Client: The target is the IrrE N-terminal-like domain-containing protein.

Its sequence is: MDLDKIAELFGVRVAETKDLHPDHHGMYIHHRRLILLRAGLDGWNYRSIFAHELAHAFYRDEVHGDTRAEKRANQWAAQLLISKDEYRAAELLHGPHPGAIAHELGVTPDVVKTWCDIFMRATIR

The starting minibinder is: SPHMRYEELSEEEQRELYRQLKEAGKRFLVGSPIDPDDVVEFLIRENTVEELEEKVELGKRAN

This is the structural model for those sequences.
Amino acid sequence: MDLDKIAELFGVRVAETKDLHPDHHGMYIHHRRLILLRAGLDGWNYRSIFAHELAHAFYRDEVHGDTRAEKRANQWAAQLLISKDEYRAAELLHGPHPGAIAHELGVTPDVVKTWCDIFMRATIR
Amino acid sequence: SPHMRYEELSEEEQRELYRQLKEAGKRFLVGSPIDPDDVVEFLIRENTVEELEEKVELGKRAN
């Protein structure tokens, strides 16, 4: 999944900055169609935060601190970042261990846990 | 017109552009369970017809 191509599809610009509020690793500014990412993020955090901010662009979120909007953004990002085939391949390789799977897939463990909450329960049916 | 909105198209033009946008969205989101209709609705809401046509062409090049 190429996040830069998704940003292009959505008409959203991406910039890195040192000047984010300490509590935020990224933000989406809807009236600017701009994602800001904290400069110096490692690769796993970078992909995971970028996808999270793309979710806010997709949902056109303008209000931060909304727990429902944050949960929705986390779920959307997990679905964007991890396909069922990618998860299965990583699980076969490393076992059902979120940390090892996250390292294999280049995402944070929280993204893997969110993905599992969505799909492992739905898959069991 | 650079300001034309999707809703201003004829029904036939709307159906064809919608189909093309859906195919473009599927190409960008290959393997994702994200609903391609939701992506098309987002694109329609955020763009003029001219911009939507550019998104269709962008999707053709992604293949």

Consultant: All the structures and outcomes here come from computation, and none from laboratory measurement.

Client: The first round is V30K. What does it do?

Consultant: The binder's Val30 sits in a loop and only grazes the target's Met1. With lysine, the modelled interaction gets stronger, so V30K is carried forward. Lys30 is just as peripheral, and the binder's Leu29 loses contact with Met1, so the contacts don't explain the gain.

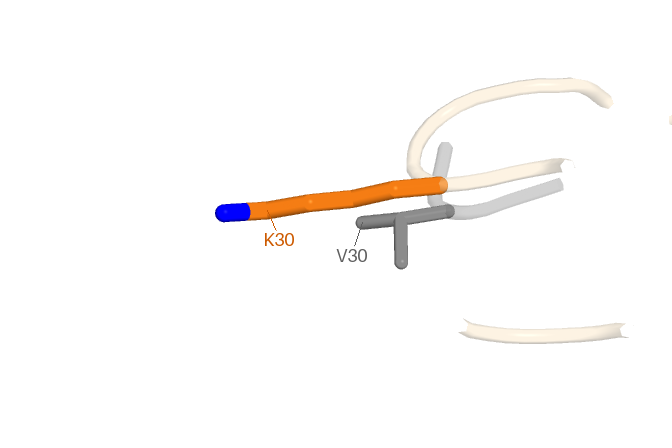
V30K, with the old side chain gray and the new one orange; target residues, otherwise blue, are too distant to be drawn. Dashes in these pictures mark polar contacts in a single prediction; some don't hold up in repeat predictions, and the text doesn't count them.

Client: What about F42Y?

Consultant: Phe42, in the binder's second helix, rests against the target's Phe10 and Phe58. Tyrosine scores below the best design so far. It keeps both contacts and adds a hydrogen bond to the Phe10 backbone, which may not repay the cost of stripping water from its hydroxyl.

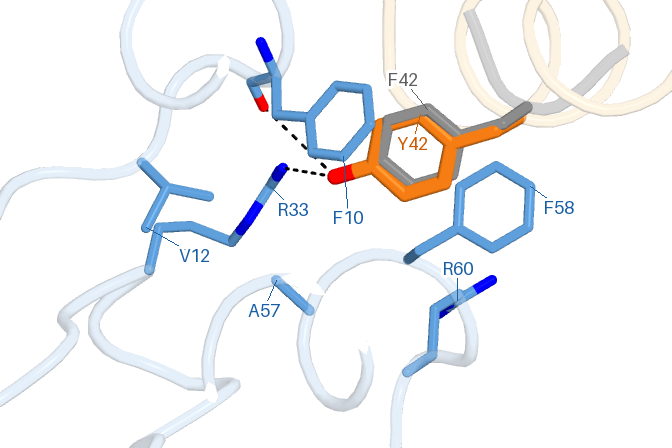
F42Y among target residues including Phe10, Phe58 and Arg60.

Client: And K55T, in the binder's third helix?

Consultant: Lys55 lies along the target's Leu9 and hydrogen-bonds to the backbone of Glu8 and Leu9. The mutation is predicted to weaken binding greatly. Threonine just brushes Leu9 and seems too short to reach those backbone oxygens.

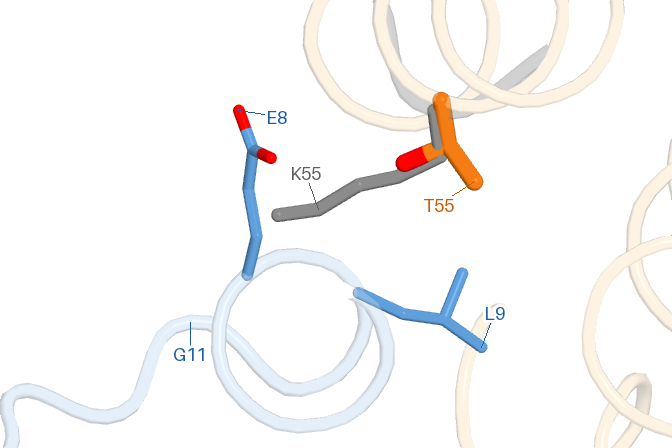
K55T beside the target's Glu8, Leu9 and Gly11.

Client: How does K55E compare?

Consultant: This reverses the charge of the same backbone-binding lysine, and it scores far below the best design so far. Its placement is too uncertain to describe contacts, but a carboxylate cannot donate the hydrogen bonds that lysine does.

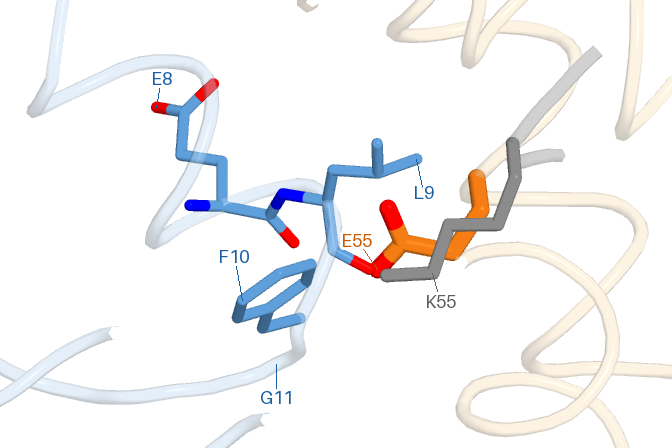
K55E with target residues Glu8, Leu9, Phe10 and Gly11.

Client: What if the side chain against the target's Leu9 is hydrophobic, as in K55L?

Consultant: The modelled interaction gets much weaker. Leucine still touches Leu9, but the hydrogen bonds vanish, as does a contact between the binder's Phe28 and the target's Ile6. Packing alone apparently cannot replace lysine's amino group.

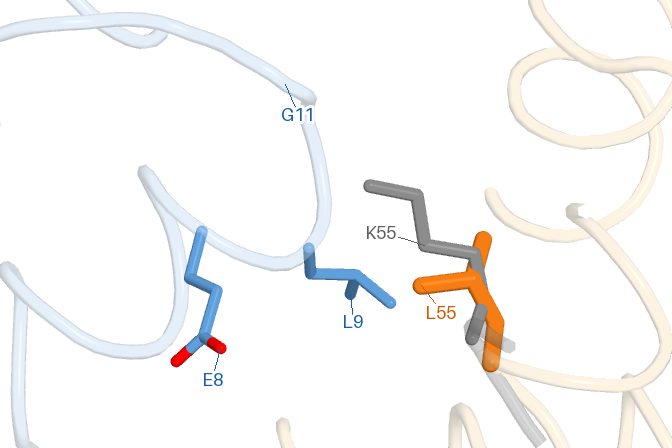
K55L near the target's Glu8, Leu9 and Gly11.

Client: What happens with I34V?

Consultant: Ile34, in the binder's loop, nestles against the target's Trp76, Gln79 and Leu80. Valine is predicted to destabilize the complex substantially. One carbon shorter, it retains only Trp76, which suggests that it underfills the site. The binder's Phe28 again leaves the target's Ile6.

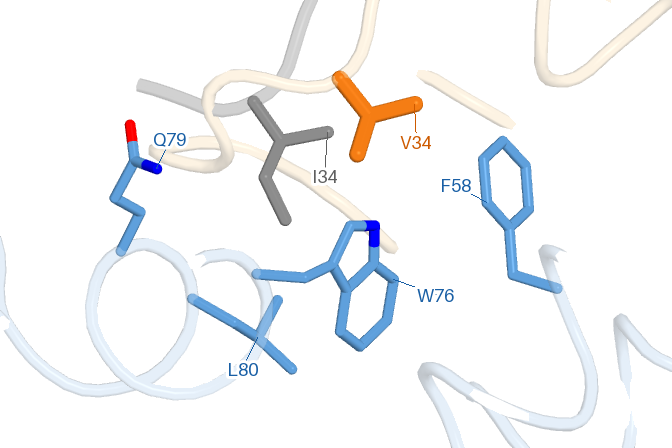
I34V facing the target's Phe58, Trp76, Gln79 and Leu80.

Client: And L43M?

Consultant: Leu43, in the binder's second helix, meets the target's Leu9. Methionine scores far below the best design so far. It still reaches Leu9, and only the binder's Phe28 contact with Ile6 goes, so the size of the drop is unexplained. Leucine's branched, less flexible shape may fit better.

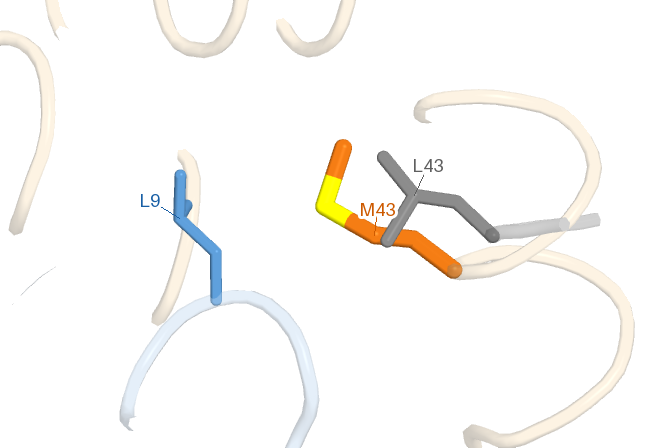
L43M next to the target's Leu9.

Client: How does methionine fare in I34M?

Consultant: Replacing the isoleucine on the target's Trp76, Gln79 and Leu80 this way is predicted to weaken binding sharply. Met34 keeps Trp76 but swaps the others for Phe10 and Phe58. In the binder, Ser32 loses its hydrogen bond to the target's Gln79 backbone and Pro33 leaves the target's Phe119, so the longer chain probably displaces the loop.

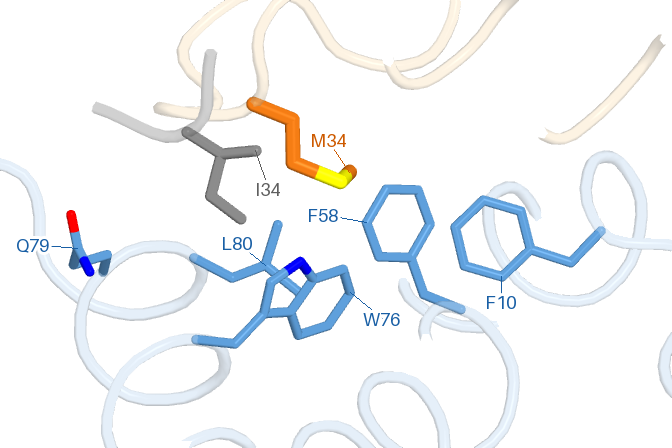
I34M amid the target's Phe10, Phe58, Trp76, Gln79 and Leu80.

Client: What does F42R do?

Consultant: It removes the ring lying against the target's Phe10 and Phe58, and the modelled interaction becomes far weaker. Arginine touches Phe58 and Tyr59 but abandons Phe10, while the binder's Lys55 loses its bond to the target's Glu8. A charged group likely suits this aromatic patch poorly.

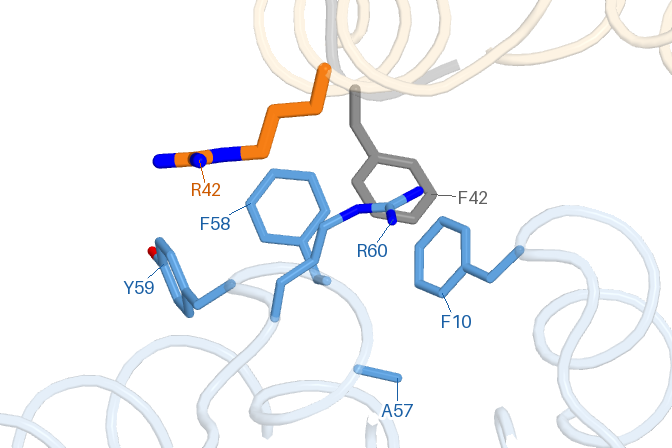
F42R with target residues including Phe10, Phe58 and Tyr59.

Client: And I34T?

Consultant: A small polar residue takes over from the isoleucine on the target's Trp76, Gln79 and Leu80. It scores below the best design so far. Thr34 hydrogen-bonds to Trp76 and touches Phe58, but the binder's Ser32 and Pro33 lose the same contacts as with methionine. The new bond apparently cannot make up for the lost packing.

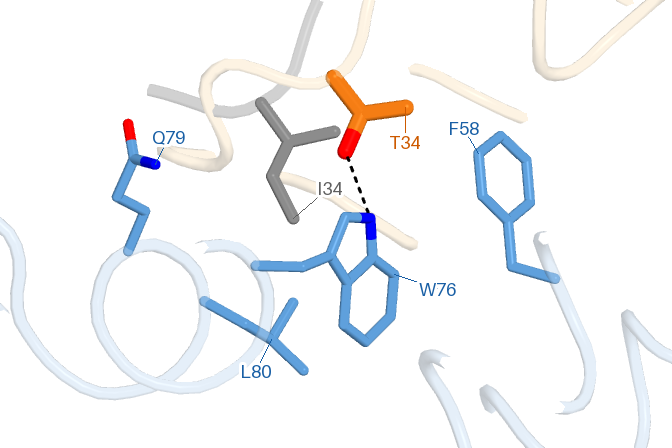
I34T beside the target's Phe58, Trp76, Gln79 and Leu80.

Client: What about the neighbouring mutation, P33Q?

Consultant: The binder's Pro33 leans on the target's Gln79 and Phe119. Glutamine is predicted to stabilize the complex, and P33Q joins V30K. Gln33 keeps both contacts, extends to Ser83 and Lys84, and hydrogen-bonds to the Lys84 backbone. Its own backbone also bonds to that of Gln79, while the binder's Ser32 gives up that role and settles against the target's Leu80. Proline lacks a backbone NH, so gaining this donor plausibly helps, along with the longer reach.

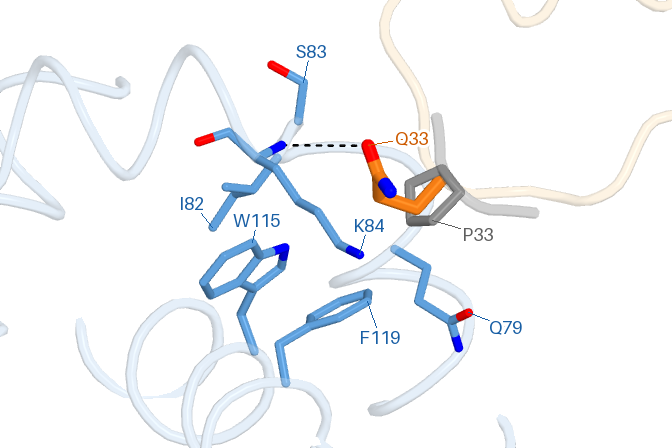
P33Q with target residues including Gln79, Ser83, Lys84 and Phe119.

Client: On that background, what does I34H do?

Consultant: Ile34 still sits on the target's Trp76, Gln79 and Leu80. With histidine, the modelled interaction gets weaker. Those contacts survive and a hydrogen bond to the Trp76 backbone appears, but a flat, polar ring may match this surface less well.

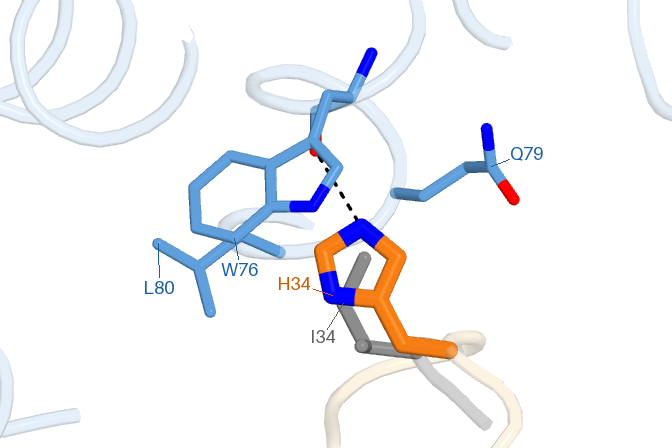
I34H against the target's Trp76, Gln79 and Leu80.

Client: And I34K, at the same site?

Consultant: Lysine is predicted to weaken binding. It spans the same target residues as isoleucine, though the binder's Arg45 stops resting on the target's Arg60. Placing a charge beside Trp76 and Leu80 is probably costly.

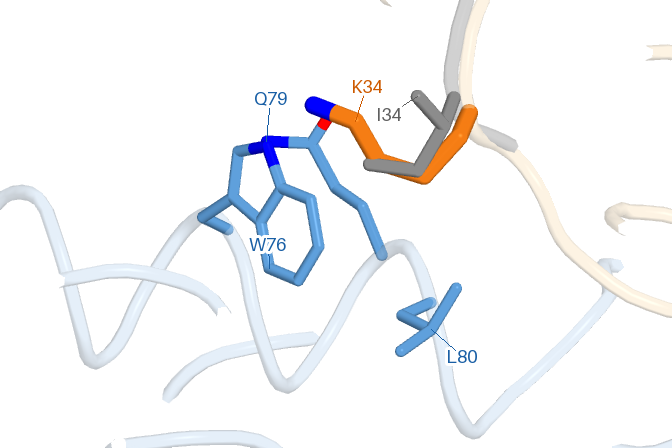
I34K alongside the target's Trp76, Gln79 and Leu80.

Client: How does the round with F28I go?

Consultant: Phe28, in the binder's first helix, covers the target's Lys5 and Leu9. Isoleucine scores above the best design so far and is kept with V30K/P33Q. It holds both contacts and adds Ile6. The binder's Leu29 also gains the target's Leu80, and its Leu58 gains Lys5 and Leu9, suggesting that the smaller side chain lets the helices settle closer.

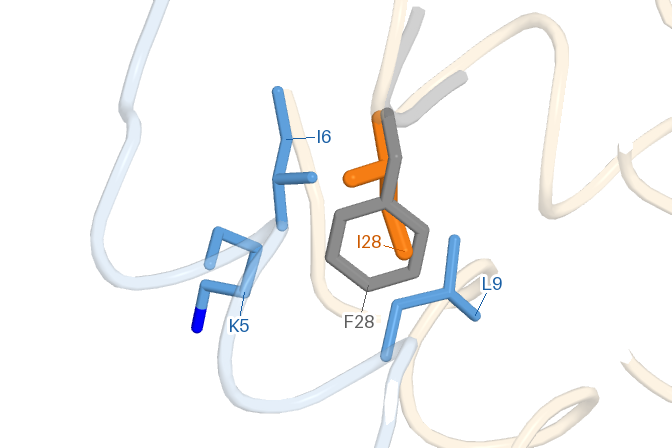
F28I with the target's Lys5, Ile6 and Leu9.

Client: What about L58I?

Consultant: Leu58, in the binder's third helix, now touches the target's Lys5, Glu8 and Leu9. Predicted binding is about unchanged, and leucine stays. Isoleucine retains only Glu8, so the other contacts may contribute little.

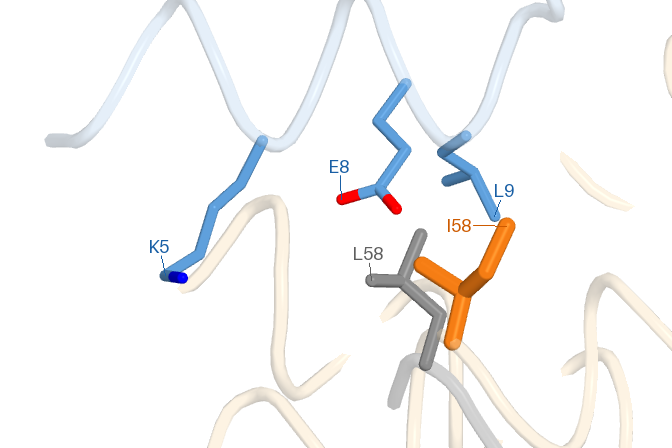
L58I near the target's Lys5, Glu8 and Leu9.

Client: And K55F?

Consultant: A ring replaces the lysine bonded to the backbone of the target's Glu8 and Leu9. This is predicted to destabilize the complex severely. Phe55 touches Leu9 without hydrogen bonding, the likely problem once again. The binder's Leu29 also leaves the target's Leu80, and its Glu46 loses a salt bridge to the target's Arg33.

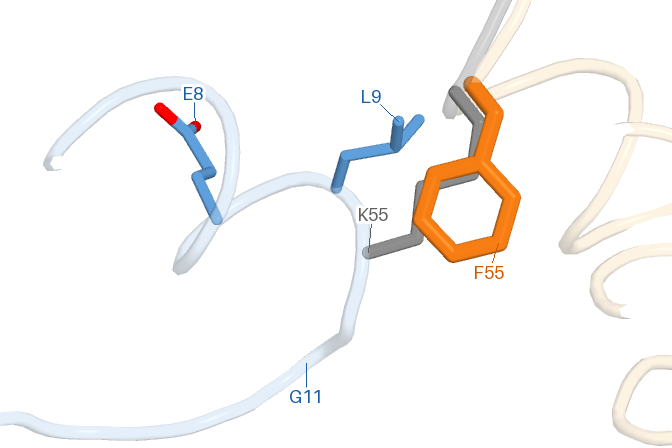
K55F beside the target's Glu8, Leu9 and Gly11.

Client: What does R45E do?

Consultant: Arg45, in the binder's second helix, lies against the target's Arg60, bringing like charges together. Glutamate scores about level with the best design so far, so arginine remains. Glu45 does form a salt bridge with Arg60, but surrounding water may damp both attraction and repulsion.

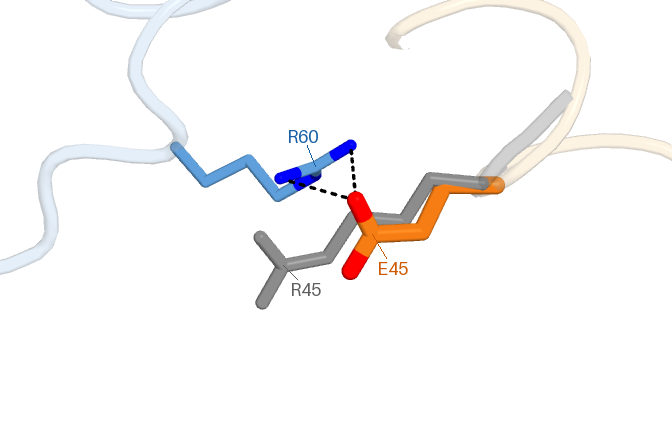
R45E opposite the target's Arg60.

Client: Which design ranks highest overall?

Consultant: V30K/P33Q/F28I, which scores far above the start and has a confidently predicted interface.

Its sequence is: SPHMRYEELSEEEQRELYRQLKEAGKRILKGSQIDPDDVVEFLIRENTVEELEEKVELGKRAN

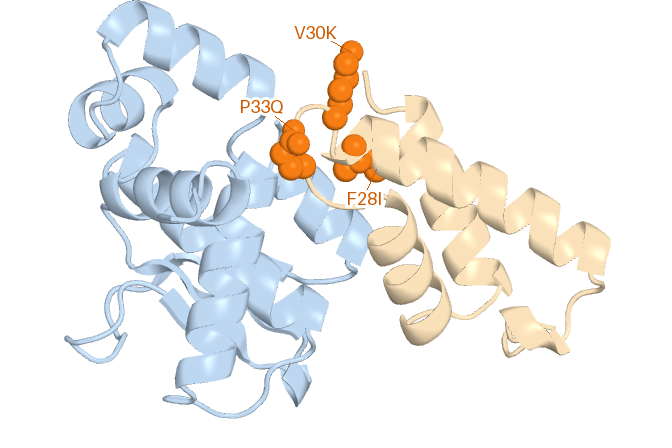
The final complex, with the target pale blue, the binder pale orange and the V30K/P33Q/F28I side chains as orange spheres.

Client: So what does this target want from a binder?

Consultant: The predictions favor closely fitted hydrophobic side chains, together with particular hydrogen bonds to the target's backbone. Around the target's Leu9, that means isoleucine over phenylalanine at binder position 28, leucine over methionine at 43, and lysine at 55, where every replacement scores far lower. The target's Phe10 and Phe58 are best matched by phenylalanine at 42.

In the binder's loop, they favor glutamine at 33, pairing with the backbone of the target's Gln79, and isoleucine at 34 against Trp76 and Leu80. Lysine at 30 helps for unclear reasons. The binder's Glu46 bridges the target's Arg33 and Arg60, although no mutation tests it, while positions 45 and 58 tolerate the changes tried.

The predictions argue against shortening, lengthening or adding polarity to Ile34, putting polar groups at 42, or removing the amino group at 55. An extra hydrogen bond or salt bridge does not by itself ensure stronger predicted binding.